# Changes to a minibinder against a bacterial PPOX class probable F420-dependent enzyme

Target sequence: MDLDVAREFLRGSHHAVLLTRHVDGRPQMSPVTVGVDAEGCLVVSSRETAVKTRNARRDPQVSVCAFTDAFFGDWVQVDGTAEIISLPEAMDHLVSYYRDISGEHPDWDDYRAAMVRDRRVIIRITPHRAGPDVHG

Starting binder sequence: GVKNFDELFGEEDGANIARAIMKVFFEWAKENGLNPNDPPVPTPSEEEFLAFARKVYAEATDPAAKKYAKMYLEVME

Predicted starting complex, target first:
């Protein structure tokens, strides 16, 4: 699948599972809300201390599988390289992430305070492969 | 090493496992009064999620929901 086709899908469908790897190589799979940033990278919000954050720091090779809201609906899978962006740098990414997925927050000052309080990070994924191929 | 869902589970099974995780999470979010469309959404611990997947498997009337809960449990247990 062309990466631009996958990005367009992900701009409209945000429910996904992130695959990271534990130290022993076992999969860690968790539900996430995925966005696409202005540069075409996938973005996921997490906590600094979350297992997926620690795994992606150690082994940045990650995968995302995202779905429409329909059961048995269309899906995309994206393989990419993760970078963890922490506060304060993460704040602008966290704001854009929320706005792109949910629209304007009713109280941006409260949102920003919560991001600091909860030590939120951005897992930013540079995509390098997408599927499925359209033939199947 | 295994890099993605297809390499881990095979072609169609990778997407089906991921779909199962998402469906189990939606049921968990609903039972906890959470909106999965308003990030950031709290996620359960792995232990809590396994317990809820077992509940879905035992109690769901939809054959697809039971199948996907079972697939998740077989991978994660």
């Amino acid at each position: 699948m062309d990466l631009d086709v996958a990005r367009e899908f992900l701009r409209g469908s945000h429910h996904a599972v992130l695959l990271t790897r534990h130290v022993d190589g076992r999969p860690q799979m968790s539900p996430v809300t995925v966005g696409v940033d202005a540069e075409g990278c996938l973005v996921v919000s997490s906590r600094e201390t979350a297992v997926k954050t620690r795994n992606a720091r150690r082994d940045p090779q990650v995968s995302v599988c995202a779905f429409t809201d329909a059961f048995f609906g269309d899906w995309v899978q994206v393989d990419g390289t993760a970078e963890i962006i922490s506060l304060p740098e993460a704040m602008d990414h966290l704001v854009s992430y929320y706005r792109d997925i949910s629209g304007e927050h009713p109280d941006w000052d409260d949102y920003r305070a919560a991001m600091v309080r909860d030590r939120r990070v951005i897992i930013r994924i540079t995509p390098h492969r997408a599927g499925p191929d359209v033939h199947g | 090493g295994v890099k993605n869902f297809d390499e881990l589970f095979g072609e169609e099974d990778g997407a089906n496992i991921a779909r199962a995780i998402m469906k189990v999470f939606f049921e968990w979010a609903k039972e906890n009064g959470l909106n999965p469309n308003d990030p950031p959404v709290p996620t359960p611990s792995e232990e809590e999620f396994l317990a809820f997947a077992r509940k879905v498997y035992a109690e769901a009337t939809d054959p697809a929901a039971k199948k996907y809960a079972k697939m998740y449990l077989e991978v994660m247990e």

All structures and effects on binding here are computational judgments from a predicted interface, not measurements.

## Step 1: A18E

Problem. Binder Ala18, in the first helix, packs against target Val17, Cys65 and Phe67. Does A18E improve predicted binding over the starting design, our initial template?

Solution. No, predicted binding declines sharply, and the complex cannot be placed reliably. A small hydrophobic pocket probably cannot accommodate a larger, charged side chain. The template stays.

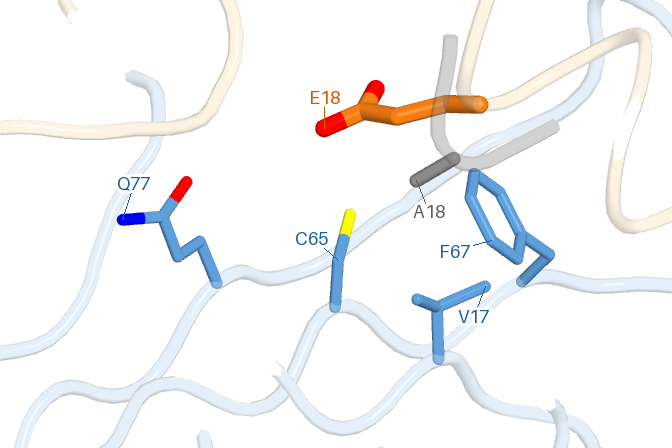
A18E with target Val17, Cys65, Phe67 and Gln77, showing the old side chain in gray, the new in orange and target residues in blue. These views use one predicted model apiece and draw its polar contacts as dashes; the discussion ignores those that don't recur across predictions.

## Step 2: I21L

Problem. Binder Ile21, in the first helix, rests on target Val17 and Met29. Judge the I21L variant: does modelled binding drop?

Solution. No, it holds about steady. Leucine keeps both partners and adds target Pro31, while binder Leu8 leaves target Pro27. The patch seems to accept either of these similar hydrophobic shapes. The template keeps Ile21.

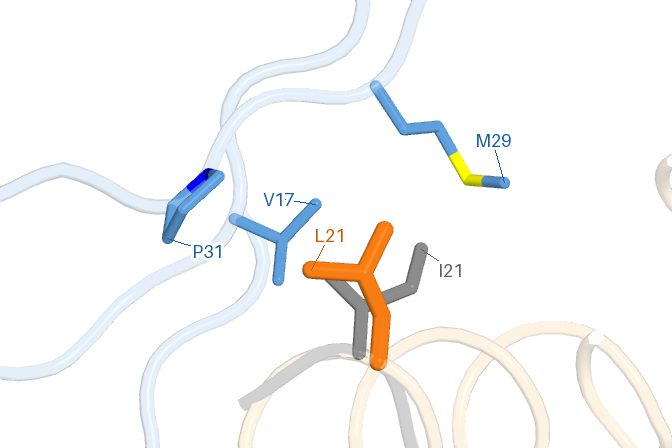
I21L with target Val17, Met29 and Pro31.

## Step 3: F9K

Problem. Binder Phe9, in the N-terminal loop, touches target Met29. Is F9K expected to increase affinity?

Solution. Yes, an increase is expected, and F9K enters the template. Lys9 has no stable partner, and binder Phe5 loses its backbone hydrogen bond to target Gln77, so the contacts do not explain the gain.

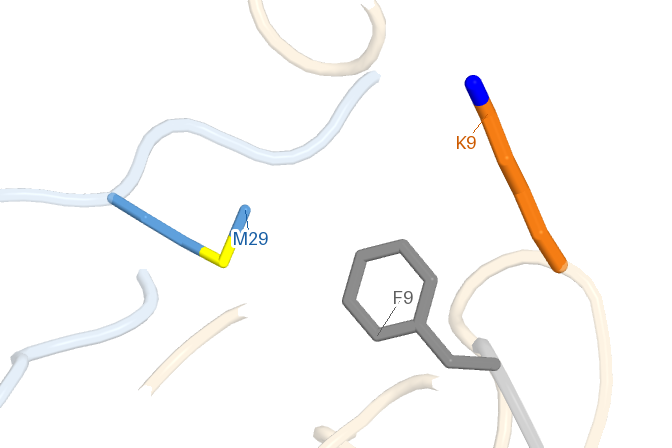
F9K with target Met29.

## Step 4: E46R+E77L

Problem. Binder Glu46, in the second helix, lies against target Val51, while the binder's C-terminal Glu77 has no lasting contact. Should E46R+E77L be considered a predicted gain in binding?

Solution. No, it is predicted to lose a great deal, and the template stands. Neither new residue holds on to the target, although contacts appear elsewhere, including a backbone hydrogen bond between binder Asn37 and target Ser102. The binder becomes less negative, which might matter, but the effects of the two changes cannot be separated.

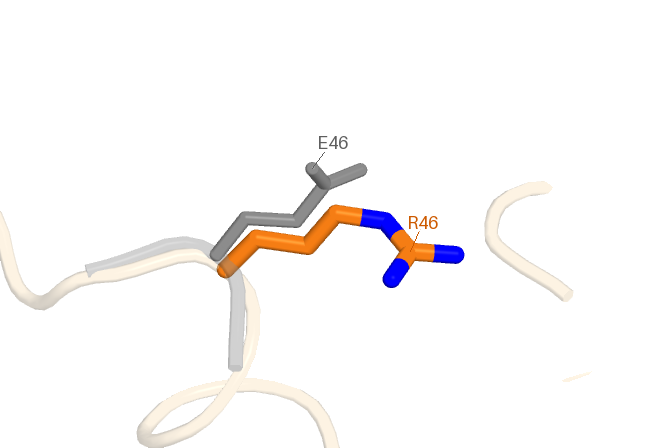
E46R, with the old binder overlaid on the new pose and no target residue near enough to draw.

## Step 5: N4I+F5V

Problem. In the binder's N-terminal loop, Asn4 hydrogen-bonds to target Asp79, and Phe5 nestles among target Val17, Leu19, Ser63, Val64, Cys65 and Gln77. Does N4I+F5V improve computed affinity?

Solution. No, computed affinity drops, so both changes are discarded. Ile4 merely grazes target Gln77, Val5 reaches only target Leu19, and binder Leu8 loses that same leucine. Either the missing hydrogen bond or the emptier pocket could be responsible.

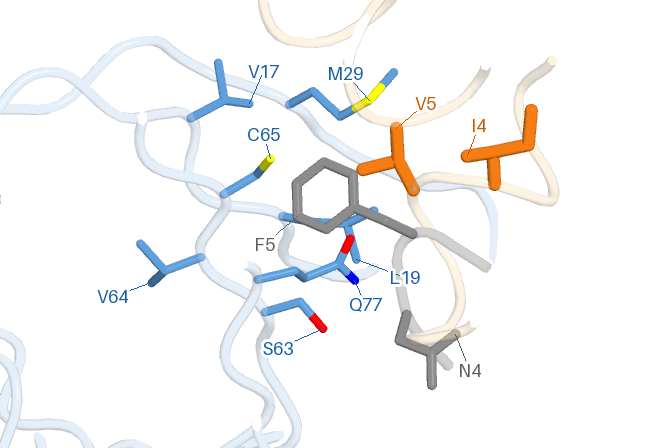
N4I+F5V with target Val17, Leu19, Met29, Ser63, Val64, Cys65 and Gln77.

## Step 6: F49M+V75D

Problem. Binder Phe49, in the second helix, packs against target Pro31, and binder Val75, in the third, against target Met29. Compared with the template, does F49M+V75D have better predicted binding?

Solution. No, predicted binding falls steeply, and no dependable pose emerges. A charge beside methionine is a plausible cause, but so is the loss of an aromatic ring against proline. Neither change is kept.

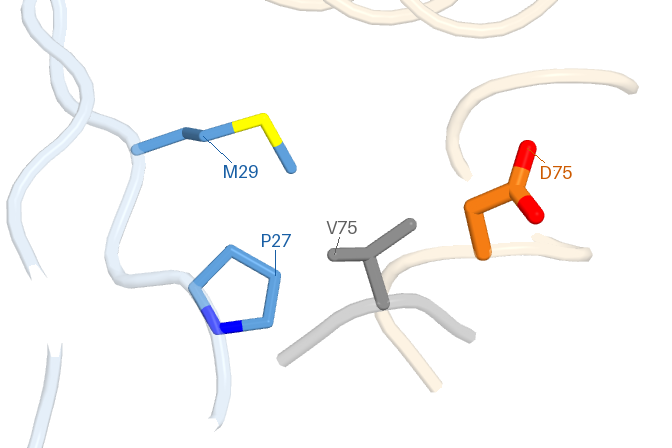
V75D with target Pro27 and Met29.

## Step 7: G1S+P40S

Problem. Binder Gly1 only brushes target Arg21 and Gly25. Binder Pro40, in the loop after the first helix, sits on target Thr33, Tyr98 and Ile101. Judge G1S+P40S: does predicted binding drop?

Solution. No, it climbs, and both changes join the template. Ser1 settles against target Gly25, and Ser40 against target Tyr98 and Tyr111. Binder Pro39 gains target Tyr97 and Tyr98, and binder Met22 gains target Val17. Removing a rigid proline may let the loop fit better, though neither serine is tested alone.

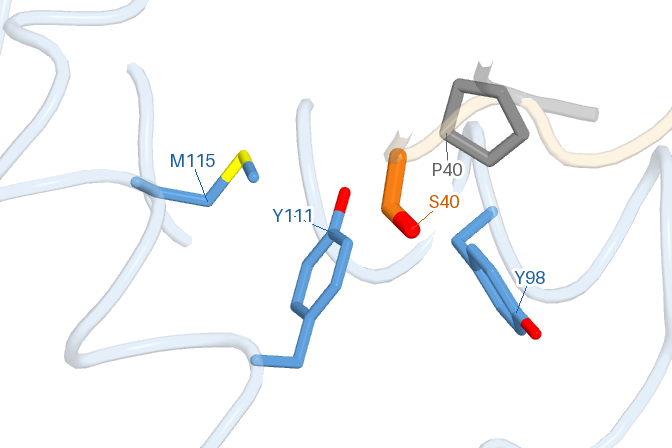
P40S with target Tyr98, Tyr111 and Met115, the old binder overlaid on the new pose.

## Step 8: S1A+F26Y

Problem. Binder Ser1 touches target Gly25, and binder Phe26, in the first helix, leans on target His15. Is S1A+F26Y expected to raise affinity?

Solution. No; a decrease is expected, and the template is retained. Tyr26 keeps the packing and adds a hydrogen bond to target His15, while Ala1 only skims target Arg21 and Gly25. Either change could be at fault, and an added hydrogen bond evidently guarantees nothing.

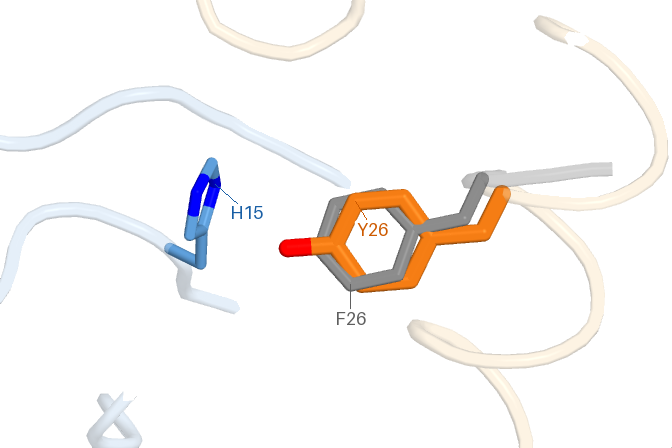
F26Y with target His15.

## Step 9: E11T

Problem. Binder Glu11, in the loop before the first helix, has no consistent target partner. Should E11T count as a predicted gain in binding?

Solution. No, the prediction is roughly neutral, so Glu11 stays. Thr11 grazes target Trp75 and the pose shifts. Binder Asp6 gains a salt bridge to target Arg21, but binder Lys9 approaches that same positive charge, and binder Lys3 and Asn4 lose hydrogen bonds. These effects may cancel.

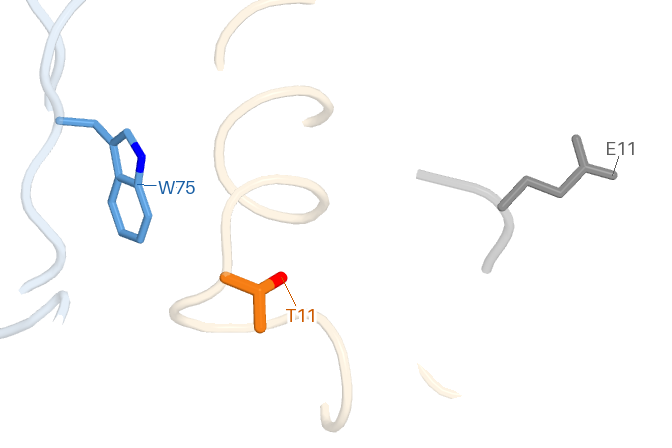
E11T with target Trp75, the old binder overlaid on the new pose.

## Step 10: A15T

Problem. Binder Ala15, early in the first helix, packs against target Trp75. Would you say A15T improves modelled affinity?

Solution. No, modelled affinity is about steady, and the template keeps alanine. Threonine retains target Trp75, reaches Phe67 and hydrogen-bonds to Gln77. The cost of burying a hydroxyl, or threonine's poorer fit in helices, may offset the extra contacts.

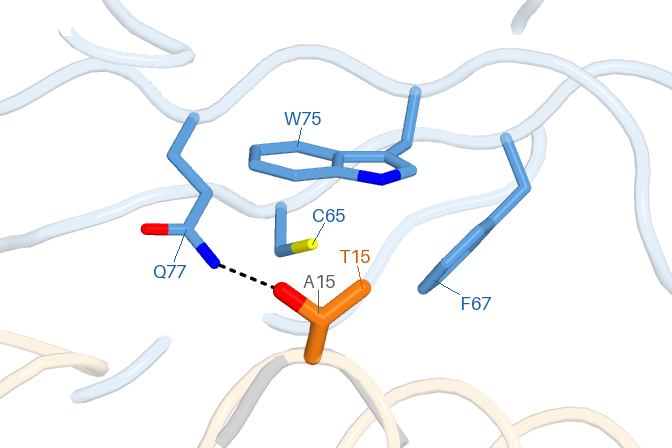
A15T with target Cys65, Phe67, Trp75 and Gln77.

## Step 11: F5V

Problem. Binder Phe5 fills a hollow formed by target Val17, Leu19, Met29, Ser63, Val64, Cys65 and Gln77. Does F5V alone improve predicted binding over the template?

Solution. No, predicted binding declines greatly, and the change is dropped. Val5 makes no lasting contact, and binder Lys3, Asn4 and Leu8 lose their holds on target Arg21, Asp79 and Pro27, respectively. The large ring probably anchors the whole loop, and valine is too short to do so.

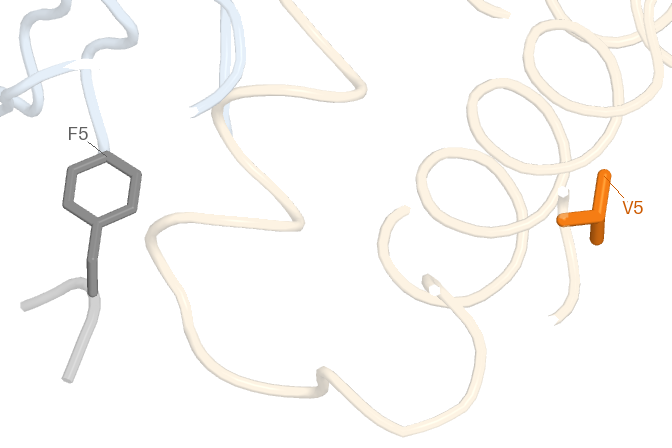
F5V, with the old binder overlaid on the new pose and no target residue within drawing range.

## Step 12: F5Y

Problem. Binder Phe5 occupies that same hollow on the target's strands. Judge the F5Y variant: does computed binding drop?

Solution. Yes, it drops, though less than with valine alone, and Phe5 remains. Tyrosine keeps the target contacts except Val17. Its hydroxyl probably fits poorly in this largely nonpolar space, suggesting that both size and hydrophobicity matter.

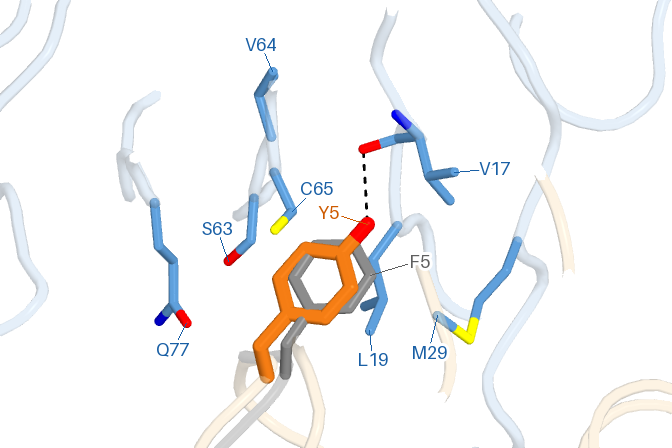
F5Y with target Val17, Leu19, Met29, Ser63, Val64, Cys65 and Gln77.

## Step 13: N32H+A69T

Problem. Neither binder Asn32, in the first helix, nor binder Ala69, in the third, steadily touches the target. Is N32H+A69T expected to increase affinity?

Solution. Yes, an increase is expected, and the template takes both. The new residues also stay clear of the target. However, binder Asn16 now packs against target Phe71 and Phe72 and hydrogen-bonds to the Phe72 backbone, while some other first-helix contacts lapse. The pair may act indirectly by adjusting how the helices sit.

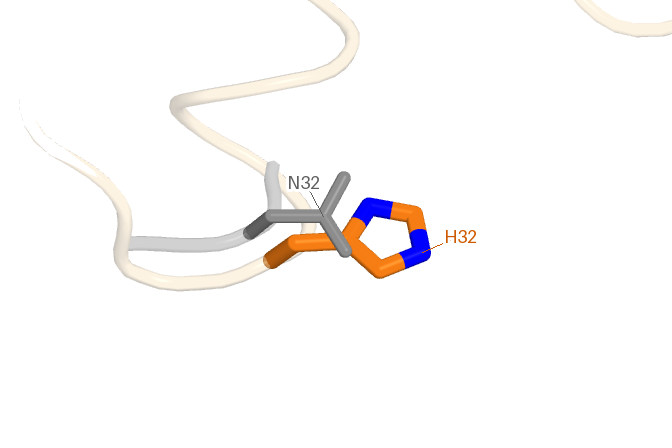
N32H, with no target residue close enough to show.

## Step 14: A15E+R19Y

Problem. In the binder's first helix, Ala15 touches target Trp75. Binder Arg19 lies against target Phe67, Ala70, Phe71 and Gly73 and hydrogen-bonds to the backbone of target Thr68, Ala70, Gly73 and Asp74. Should A15E+R19Y be considered a predicted gain?

Solution. No, it is predicted to lose binding, and the template is unchanged. Glu15 still touches target Trp75, but Tyr19 keeps only target Phe67. Tyrosine cannot reproduce arginine's spread of hydrogen-bond donors, a likely cause, although Glu15 may contribute.

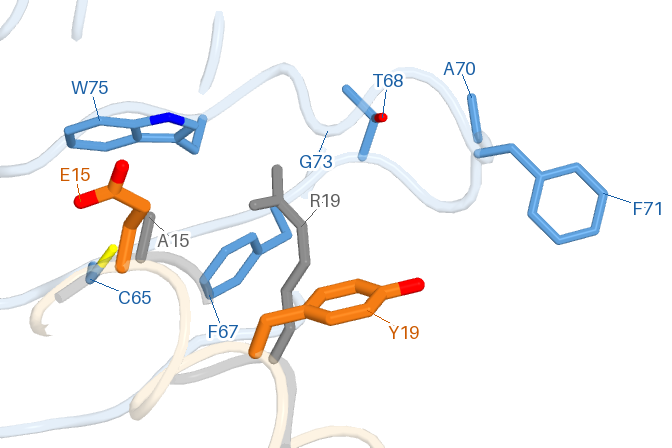
A15E+R19Y with target Cys65, Phe67, Thr68, Ala70, Phe71, Gly73 and Trp75.

## Step 15: Y68V+V75M

Problem. In the binder's third helix, Tyr68 packs against target Phe71 and Phe72, and Val75 against target Met29. Does Y68V+V75M improve predicted affinity?

Solution. No, predicted affinity drops, and neither change is adopted. Met75 preserves its contact, but Val68 loses the target, and binder Asn16 leaves target Phe71. Lost aromatic packing is the likelier explanation, though it is not isolated here.

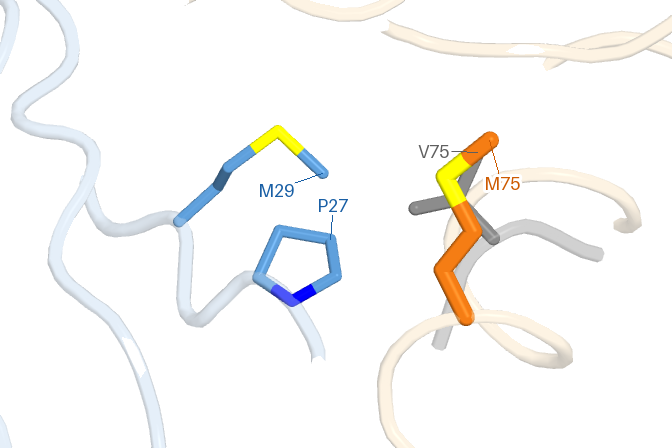
V75M with target Pro27 and Met29.

## Step 16: E11T

Problem. Binder Glu11 still lacks a steady partner, but the template now carries N32H+A69T. Against this template, does E11T improve predicted binding?

Solution. Yes, predicted binding improves, and E11T is kept. Thr11 again only grazes target Trp75. Binder Asp6 forms a salt bridge with target Arg21 and binder Lys9 packs against target Leu19, while binder Asn4 loses its hydrogen bond to target Asp79. Unlike in step 9, Lys9 gains no close approach to Arg21, which may explain why the same change fares differently.

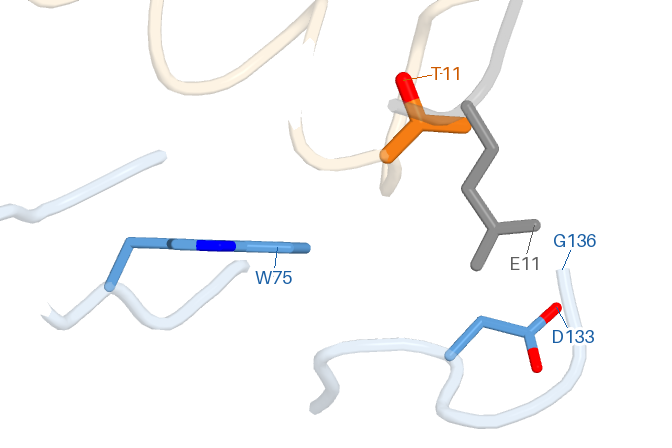
E11T with target Trp75, Asp133 and Gly136.

## What this target wants from a binder

The best design carries G1S+F9K+E11T+N32H+P40S+A69T. It is predicted to bind far better than the start, with a confidently modelled interface.

Final binder sequence: SVKNFDELKGTEDGANIARAIMKVFFEWAKEHGLNPNDPSVPTPSEEEFLAFARKVYAEATDPAAKKYTKMYLEVME

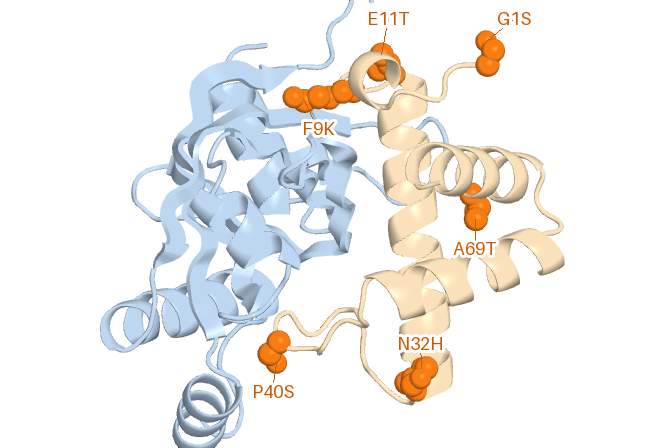
The final complex, with the target in pale blue, the binder in pale orange and side chains that differ from the start as orange spheres.

On the target's strands, the predictions favor nonpolar packing: a small binder Ala18 against target Val17, Cys65 and Phe67, and isoleucine or leucine at binder position 21. Phenylalanine is preferred at binder position 5, although it ends up touching only target Leu19 and Met29. Binder Phe49 and Val75 cover target Pro31 and Met29.

At the target's Phe71 loop, the predictions favor keeping binder Arg19 and Asn16 for backbone hydrogen bonds and Tyr68 for aromatic packing, though none is tested alone. Charges suit the edge, where binder Asp6 pairs with target Arg21 and binder Lys9 ultimately pairs with target Asp79.

The predictions argue against glutamate at binder position 18, valine or tyrosine at 5, and the paired changes that strip side chains from these contacts or put a charge at 75. Extra hydrogen bonds alone earn no reliable reward, and positions with little target contact can still matter, so each change is best judged on the template that will carry it.